The surface to be covered is one face of a small domain: parts of two helices and the loops beside them, where small residues such as glycine and alanine alternate with acidic ones. The domain belongs to a heavy metal transporter, a family whose metal-binding domains typically hold the ion between two nearby cysteines. The binder is an antibody Fv, a VH and a VL chain, which meets its target through loops called CDRs. Every structure and every outcome below was computed, from how convincing each predicted interface looked, and none has been measured.

Target, heavy metal transporter domain: MSRTITVEGMSCGGCESTVEDALEGVAGVDSASADRERDAATVEGDADPDALVAAVEDAGYDASA
Starting design, VH and VL: VH: QVQLVQSGAEVKKPGSSVKVSCKASGGTISNLGISWVRQAPGQGLEWMGWIIAHNGKTNYAQKFQGRVIITADESSNTAYMELNSLKSEDTAVYYCAKGQWYYTGVYYYFGSLGLAIWGQGTMVTVSS VL: DIVLTQTPLSLPVSLGDQASISCRSSQSFVAGNGVTFLHWYLQKPGQSPKLLIYKVSNRLSGVPDRFSGSGSGTDFTLKISRVEAEDLGVYFCSQVLFGYIYTFGAGTKLELK

Here is the predicted structure of the unmutated complex.
Amino acid sequence: MSRTITVEGMSCGGCESTVEDALEGVAGVDSASADRERDAATVEGDADPDALVAAVEDAGYDASA
Amino acid sequence: QVQLVQSGAEVKKPGSSVKVSCKASGGTISNLGISWVRQAPGQGLEWMGWIIAHNGKTNYAQKFQGRVIITADESSNTAYMELNSLKSEDTAVYYCAKGQWYYTGVYYYFGSLGLAIWGQGTMVTVSS
Amino acid sequence: DIVLTQTPLSLPVSLGDQASISCRSSQSFVAGNGVTFLHWYLQKPGQSPKLLIYKVSNRLSGVPDRFSGSGSGTDFTLKISRVEAEDLGVYFCSQVLFGYIYTFGAGTKLELK
Repeated sequence: MSRTITVEGMSCGGCESTVEDALEGVAGVDSASADRERDAATVEGDADPDALVAAVEDAGYDASA
Repeated sequence: QVQLVQSGAEVKKPGSSVKVSCKASGGTISNLGISWVRQAPGQGLEWMGWIIAHNGKTNYAQKFQGRVIITADESSNTAYMELNSLKSEDTAVYYCAKGQWYYTGVYYYFGSLGLAIWGQGTMVTVSS
Repeated sequence: DIVLTQTPLSLPVSLGDQASISCRSSQSFVAGNGVTFLHWYLQKPGQSPKLLIYKVSNRLSGVPDRFSGSGSGTDFTLKISRVEAEDLGVYFCSQVLFGYIYTFGAGTKLELK
């Protein structure tokens, strides 16, 4: 299952890696890919959208599903 | 609460390898980032790398890239750190630690809280 | 690489004193929403490090309110309002950077005069 969430504040490639690592730490996530130019991240797996948003916000970025 | 219990002390010769285990109890490692940090005698803390146990993704400190291998075995609830081509300056206490935090009670992940839970440490001595 | 410089390296105190420990980062790192992942640990003799303060100023559950953290940019401080015997040991600051790369300061030893 694929899901895209909005992620704001990613100003560089290091920010994308941080968001990807945070999302991949959520139960049910197989992989994540962040794109700072689109203010988005795509998540593969079966994970609770609220958990995805919480993980990104804990990593220091604003997110919405 | 999760506890991390590490394997016992090791004495190694230069050029050999060591593999230290870190077993979690009171919770699963499946949704965790497990970090490895070492401390040479009388010295500070040095981060080596981490693993996300459920997908095997790793990140290694540049200093250890090419010498360190961090793995996890979900079935035994254990993470491992292997350091190859040992030198005398690798003599240190090696810790596993997790940045686990409950957020709203829904999930575990290594996150912004730093390393909240630490193993007891494993002394590795490298001498001729 | 970011270097964390702690001062002093040794801080002799009497019980009941106020203690102040500085951590300076070689460069500022702030996450996209303004958060700084600057943490403080205490390592007592013969023990593993223990997390005390996370994200500059947040005390971990069970940490006494005599511990406080502050700072921004590159300059951060840990204060202990009234030092107790259980507070003695080595204090480390740590910063988490992009990709969850962890760095540590060299430590400040809080010890009795």

Residues are numbered sequentially along each chain as shown, not by an antibody scheme. On the target, the helical part of the surface includes T18, D21, A22 and E24 from one helix and A51, A54, D58 and A59 from the other. Each step below made one or more replacements in the parent, meaning the best design so far. The first parent was the starting design, for which the modelling gave no placement on the target that could be trusted.

The first step was N31R, in CDR-H1 of VH. It exchanged a small, neutral amide for a long, positively charged side chain. With no reliable placement for the parent, what N31 touched could not be said. The entry for N31R lists its predicted effect on binding as unfavorable, by a plain margin, so the parent kept N31. The variant had no trustworthy placement either, so the contacts do not explain the result.

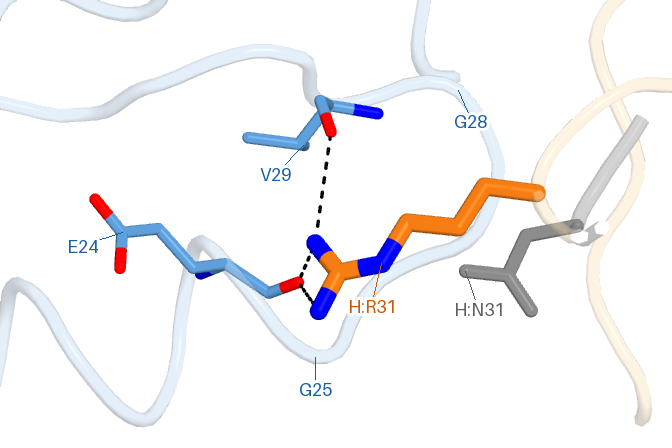
VH N31R, with the old side chain in gray, the new one in orange, and the target's E24, G25, G28 and V29 in blue. The close-ups each come from a single predicted structure, whose polar contacts are dashed; the text counts only contacts that most of the models share.

The next step was I52F, in CDR-H2 of VH, which put an aromatic ring where a branched aliphatic side chain had been. The contacts of I52 were likewise unknown. It is I52F whose consequences for binding are reported here: predicted binding improved by a large margin, and F52 was carried forward. The complex now had a confident modelled placement, with F52 lying against the target's D21, E24 and G25. A likely reason is that the larger, flat ring covers more of this surface than isoleucine could.

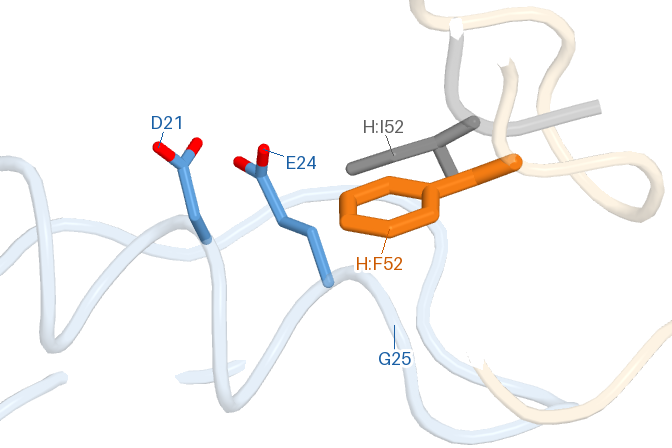
VH I52F, with the target's D21, E24 and G25.

W50N followed, also in CDR-H2. In the parent, VH W50 rested its broad ring system on the target's D21, close to the area covered by F52. With W50N in place, the binder was predicted to underperform the parent by a wide margin, and W50 stayed. The confident placement was lost, so no contacts can be listed for N50. Asparagine is much smaller and more polar than tryptophan, and probably could not replace the surface that the rings had covered.

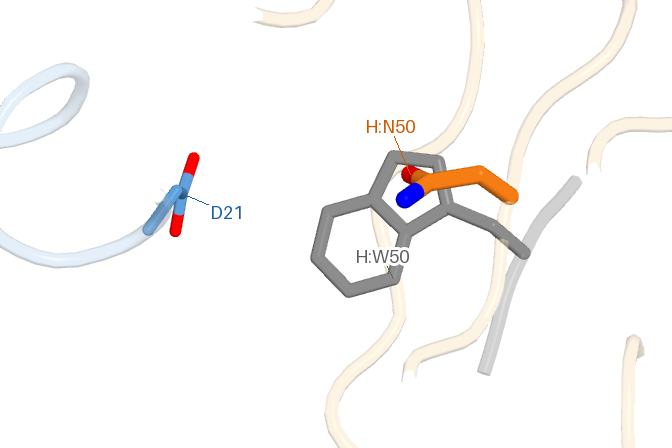
VH W50N, with the target's D21.

H54T came next, in the same loop. The side chain of VH H54 hydrogen-bonded to the backbone of the target's E24, V26 and V29, and its ring packed against G25, V26 and A27. The entry for H54T lists its predicted effect on binding as strongly unfavorable, and H54 was retained. Again no reliable placement remained. Threonine can form hydrogen bonds too, but it is shorter and has no ring, so it probably could not both reach and cover this stretch.

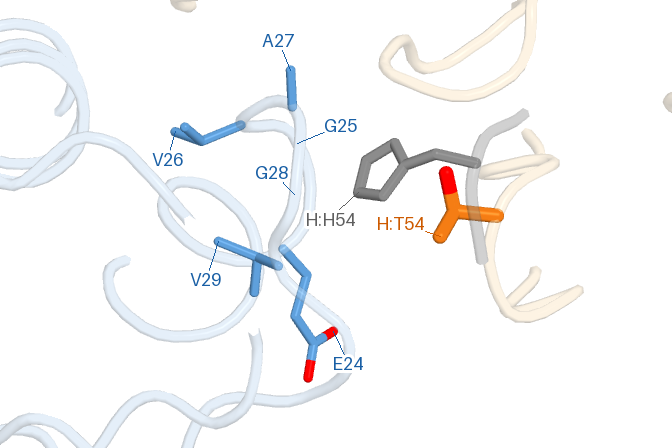
VH H54T, with the target's E24, G25, V26, A27, G28 and V29.

The following step was F52K, at the position that had changed from isoleucine to phenylalanine. VH F52 was packing on the target's D21, E24 and G25. Two of those are acidic, so a lysine might be expected to find partners there. It is F52K whose consequences for binding are reported here: predicted binding worsened greatly, and the parent kept F52. The model no longer settled on a placement. Opposite charge alone apparently did not make up for the lost aromatic surface.

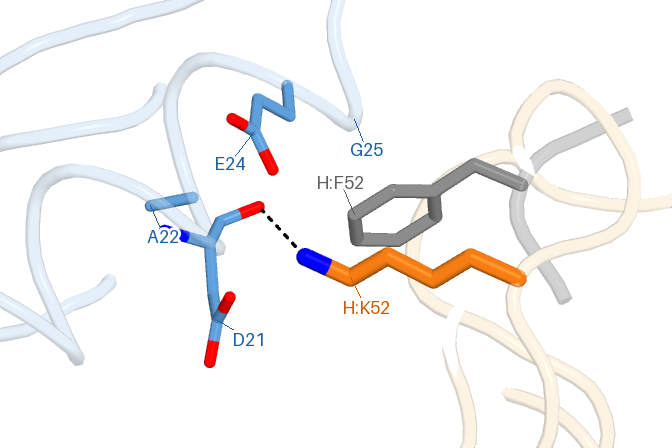
VH F52K, with the target's D21, A22, E24 and G25.

H54E then returned to VH H54, whose side chain still bonded to the backbone of E24, V26 and V29 and packed on G25, V26 and A27. With H54E in place, the binder was predicted to fall far short of the parent, so H54 stayed. The placement was lost once more. Glutamate is longer than threonine, but it brings a negative charge close to the target's own E24, and repulsion is a plausible cause.

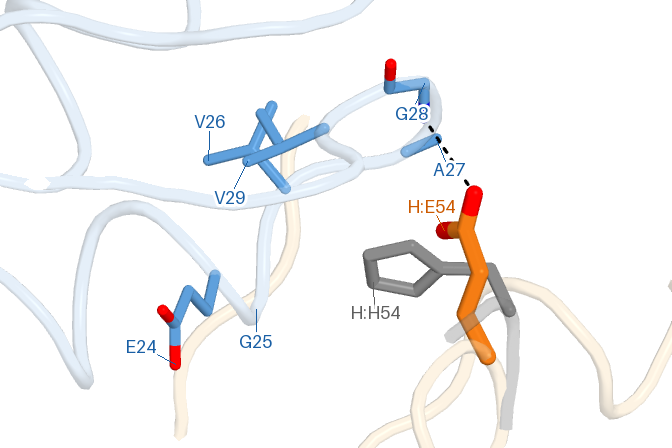
VH H54E, with the target's E24, G25, V26, A27, G28 and V29.

The next step made three replacements at once: F110E in CDR-H3 of VH, and G99S and Y100T in CDR-L3 of VL. VH F110 packed on the target's A54, A55 and D58. The backbone of VL G99 hydrogen-bonded to T18. VL Y100 packed on T18, D21 and A22, and its side chain bonded to the backbone of A22. The entry for this trio lists its predicted effect on binding as strongly unfavorable, and none of the three was kept. No trustworthy placement remained. The trio removed two aromatic rings and set an acid near D58, either of which could hurt, but the blame cannot be divided among them.

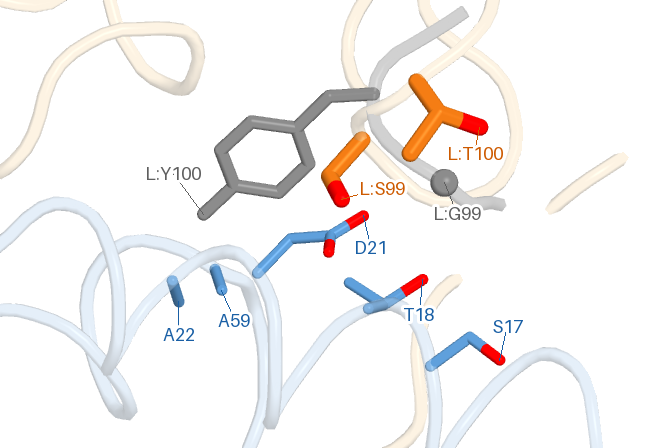
VL G99S and Y100T, with the target's S17, T18, D21, A22 and A59.

G99N, in CDR-L3 of VL, was then tried alone. G99 has no side chain, and it met the target only through its backbone's hydrogen bond to T18. It is G99N whose consequences for binding are reported here: predicted binding improved by a plain margin, and N99 joined F52 in the parent. N99 kept the backbone bond to T18, while its side chain bonded to S17, to the backbone of S17 and to D21, and also packed on S17. Elsewhere, VH N55 lost a bond to the backbone of V29, VH K57 its packing on E24, and VL N33 a bond to the backbone of G60. The gain probably reflects a polar amide meeting polar neighbors.

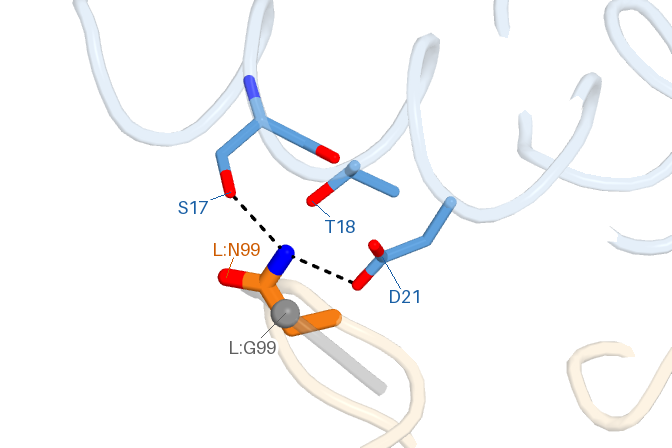
VL G99N, with the target's S17, T18 and D21.

S112I came next, in CDR-H3 of VH. S112 made only a glancing contact with the target's D58. With S112I in place, the binder was predicted to underperform the parent, by a plain margin, and S112 stayed. I112 also just grazed D58, while VH F110 lost its packing on A54. A greasy side chain that cannot hydrogen-bond is probably a poor neighbor for a charged aspartate.

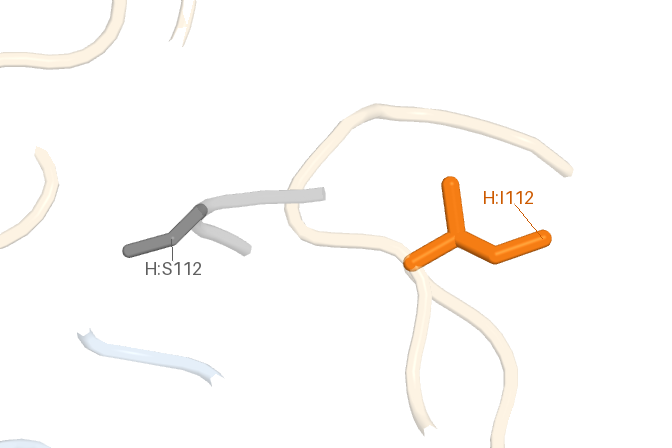
VH S112I, old side chain in gray and new in orange, with no target residue close enough to be drawn.

The step after that was F37V, in CDR-L1 of VL. F37 packed on the target's A59 and G60. The entry for F37V lists its predicted effect on binding as unfavorable, by a plain margin, so F37 was kept. V37 had no lasting contact with the target, probably because it is too small. Some contacts did appear elsewhere: VH W101 packed on A51, and the side chains of VL N33 and VL K55 bonded to the backbone of G60 and D58 respectively. They evidently did not compensate.

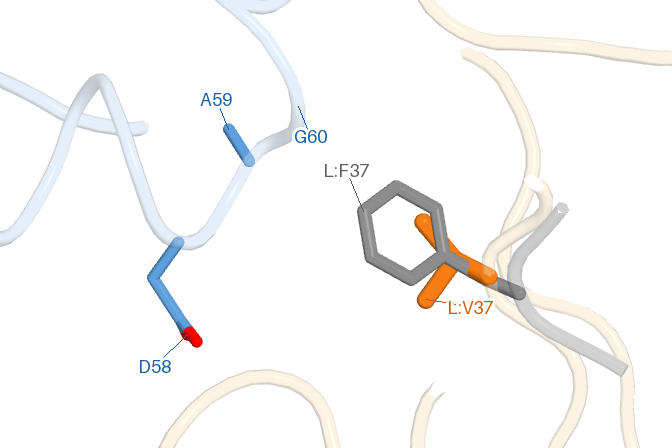
VL F37V, with the target's D58, A59 and G60.

G32Y also fell in CDR-L1 of VL. G32 shared a backbone-to-backbone hydrogen bond with the target's G60. It is G32Y whose consequences for binding are reported here: predicted binding worsened by a plain margin, and the parent kept G32. Yet Y32 preserved that bond and added packing on E8, G9, Y61 and D62. VH K57 also packed on E24, and the side chains of VH S112 and VL N33 bonded to the backbone of D58 and E57. The one listed loss was VL F98's packing on C12. The contacts do not explain this result, a reminder that more contacts need not mean a better prediction.

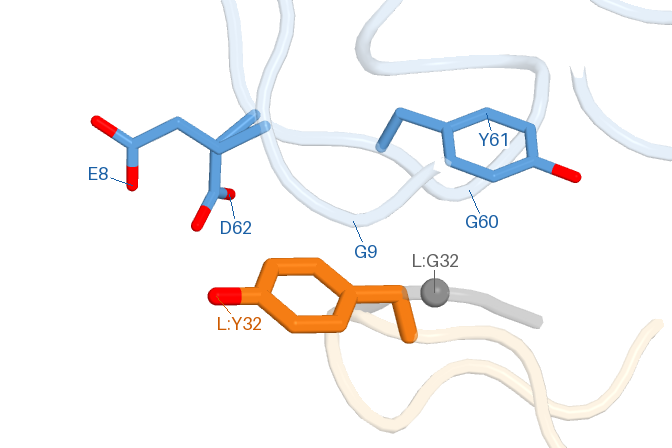
VL G32Y, with the target's E8, G9, G60, Y61 and D62.

Another combined step followed: F110I in VH, with F98Y and Y100V in VL. VH F110 packed on the target's A54, A55 and D58, VL F98 on C12, G14 and C15, and VL Y100 on D21 and A22. With all three in place, the binder was predicted to underperform the parent by a wide margin, and all were dropped. The confident placement vanished. Two of the replacements traded a ring for a smaller aliphatic side chain, which may have mattered, but the step cannot show which change did the damage.

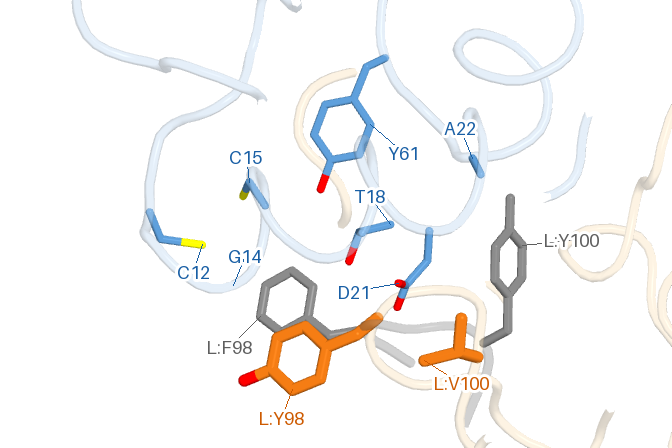
VL F98Y and Y100V, with the target's C12, G14, C15, T18, D21, A22 and Y61.

F52K was then tried again, this time in a parent that also carried VL N99. VH F52 still packed on D21, E24 and G25. The entry for F52K lists its predicted effect on binding as strongly unfavorable, as before, and F52 remained. The placement was lost here too. The same inference holds: lysine's charge did not substitute for the ring, even with the improved VL loop alongside.

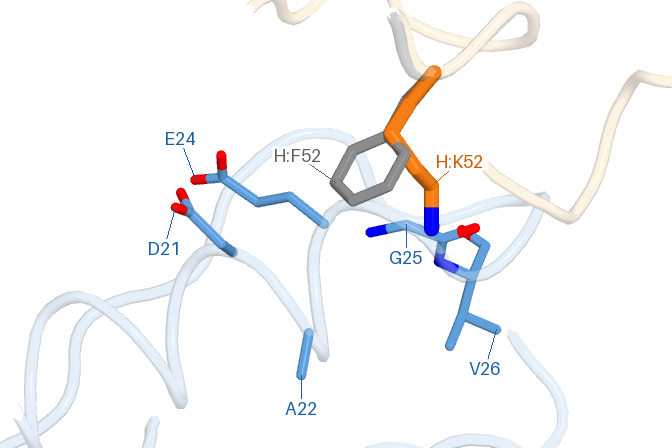
VH F52K laid onto the parent's pose, with the target's D21, A22, E24, G25 and V26.

Next came three replacements together: Y108F in CDR-H3 of VH, and L60F in CDR-L2 and Y100F in CDR-L3 of VL. VH Y108 packed on the target's A51, VL L60 had no steady contact, and VL Y100 packed on D21 and A22. It is this trio whose consequences for binding are reported here: predicted binding improved by a plain margin, and all three were carried forward. F108 still packed on A51, F60 still touched nothing steadily, and F100 now packed on T18, D21, A22 and A59. The backbone of VH F110 gained a hydrogen bond to D58, though its ring left A54 and A55, and H54 lost its bond to the backbone of V29. The wider reach of F100 is a plausible contributor, but this step alone cannot assign the credit.

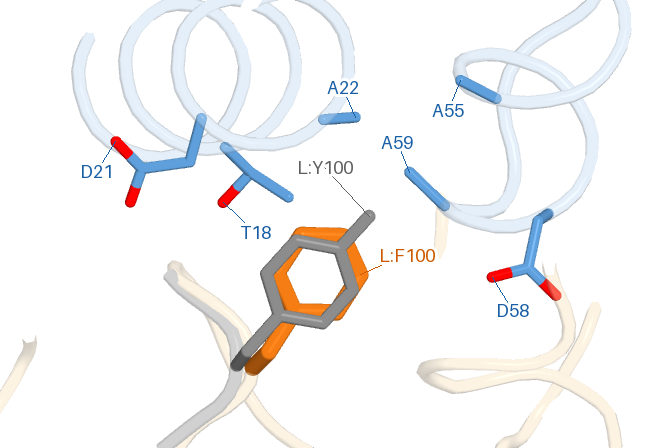
VL Y100F, with the target's T18, D21, A22, A55, D58 and A59.

F100Y reversed just one of those three, in VL. F100 packed on the target's T18, D21, A22 and A59. With F100Y in place, the binder was predicted to underperform the parent, by a plain margin, so F100 stayed. Y100 packed only on A22 and A59. The two residues differ by a single hydroxyl, which probably sits less comfortably against this largely nonpolar patch. Because it was tested alone, this step supports phenylalanine at position 100 in its own right.

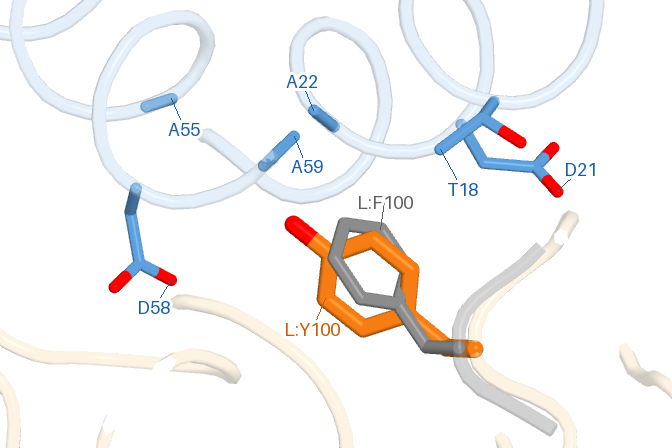
VL F100Y, with the target's T18, D21, A22, A55, D58 and A59.

N55Y returned to CDR-H2 of VH, where the side chain of N55 bonded to the backbone of the target's E24. The entry for N55Y lists its predicted effect on binding as strongly unfavorable, and N55 was kept. No reliable placement survived. Tyrosine is far bulkier than asparagine and lacks its amide, so it probably could neither fit the same space nor replace the bond.

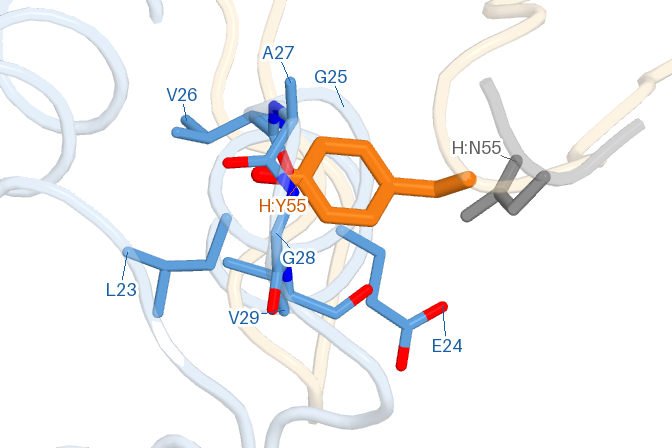
VH N55Y laid onto the parent's pose, with the target's L23, E24, G25, V26, A27, G28 and V29.

F37R revisited CDR-L1 of VL, where F37 packed on the target's A59 and G60. It is F37R whose consequences for binding are reported here: predicted binding worsened by a large margin, and F37 stayed. The side chain of R37 bonded to the backbone of A59, and VL N33 packed on Y61. One polar bond probably could not repay the loss of the ring's nonpolar packing, in keeping with the poorer showing of valine here.

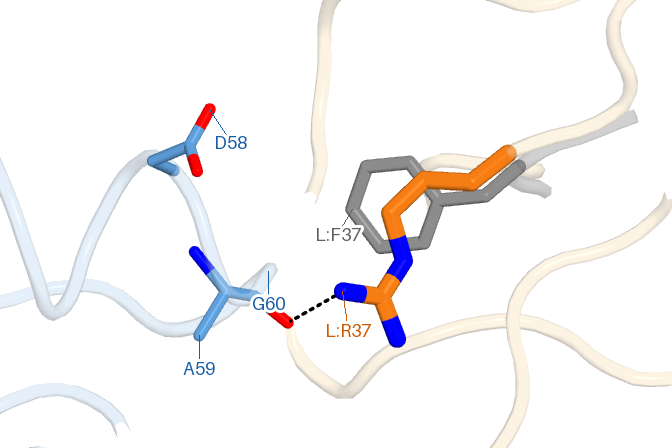
VL F37R, with the target's D58, A59 and G60.

The overall best was therefore the parent carrying I52F and Y108F in VH, and L60F, G99N and Y100F in VL. It was predicted to bind far better than the starting design, with a confident modelled interface.

Final design, VH and VL: VH: QVQLVQSGAEVKKPGSSVKVSCKASGGTISNLGISWVRQAPGQGLEWMGWIFAHNGKTNYAQKFQGRVIITADESSNTAYMELNSLKSEDTAVYYCAKGQWYYTGVYFYFGSLGLAIWGQGTMVTVSS VL: DIVLTQTPLSLPVSLGDQASISCRSSQSFVAGNGVTFLHWYLQKPGQSPKLLIYKVSNRFSGVPDRFSGSGSGTDFTLKISRVEAEDLGVYFCSQVLFNFIYTFGAGTKLELK

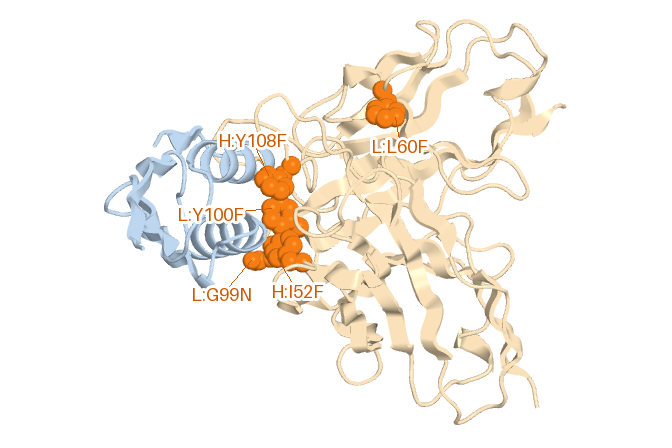
The whole final complex, target in pale blue and binder in pale orange, with the side chains that differ from the start as orange spheres.

What this target wants, as far as the predictions show, is a firm grip on the first helix and the loop after it, made largely by CDR-H2 of VH. They favor aromatic rings at W50 and F52, against D21, E24 and G25; isoleucine and lysine both fared far worse than phenylalanine at 52. They favor histidine at 54, which pairs a ring with hydrogen bonds to the target's backbone, and a compact amide at 55. A positive charge does suit this acidic area in the right place, since K57 forms a modelled salt bridge with D21 and E24, but it did not replace the ring at 52.

In VL, the predictions favor asparagine at 99, beside S17, T18 and D21, and phenylalanine at 100 and 37, where the surface is rich in alanine and glycine. F98 packs on C12, G14 and C15, but it was changed only in company, so its own weight is unknown. The same doubt covers F108 and F110 in VH and F60 in VL. S112, which bonds to D58 in the final model, is favored over isoleucine.

The things to avoid are small or polar replacements for the rings at VH 50 and 52 and VL 37, an acid at VH 54 close to E24, and bulk at VH 55. Arginine at VH 31 and tyrosine at VL 32 were also predicted to be worse, for reasons the contacts leave open.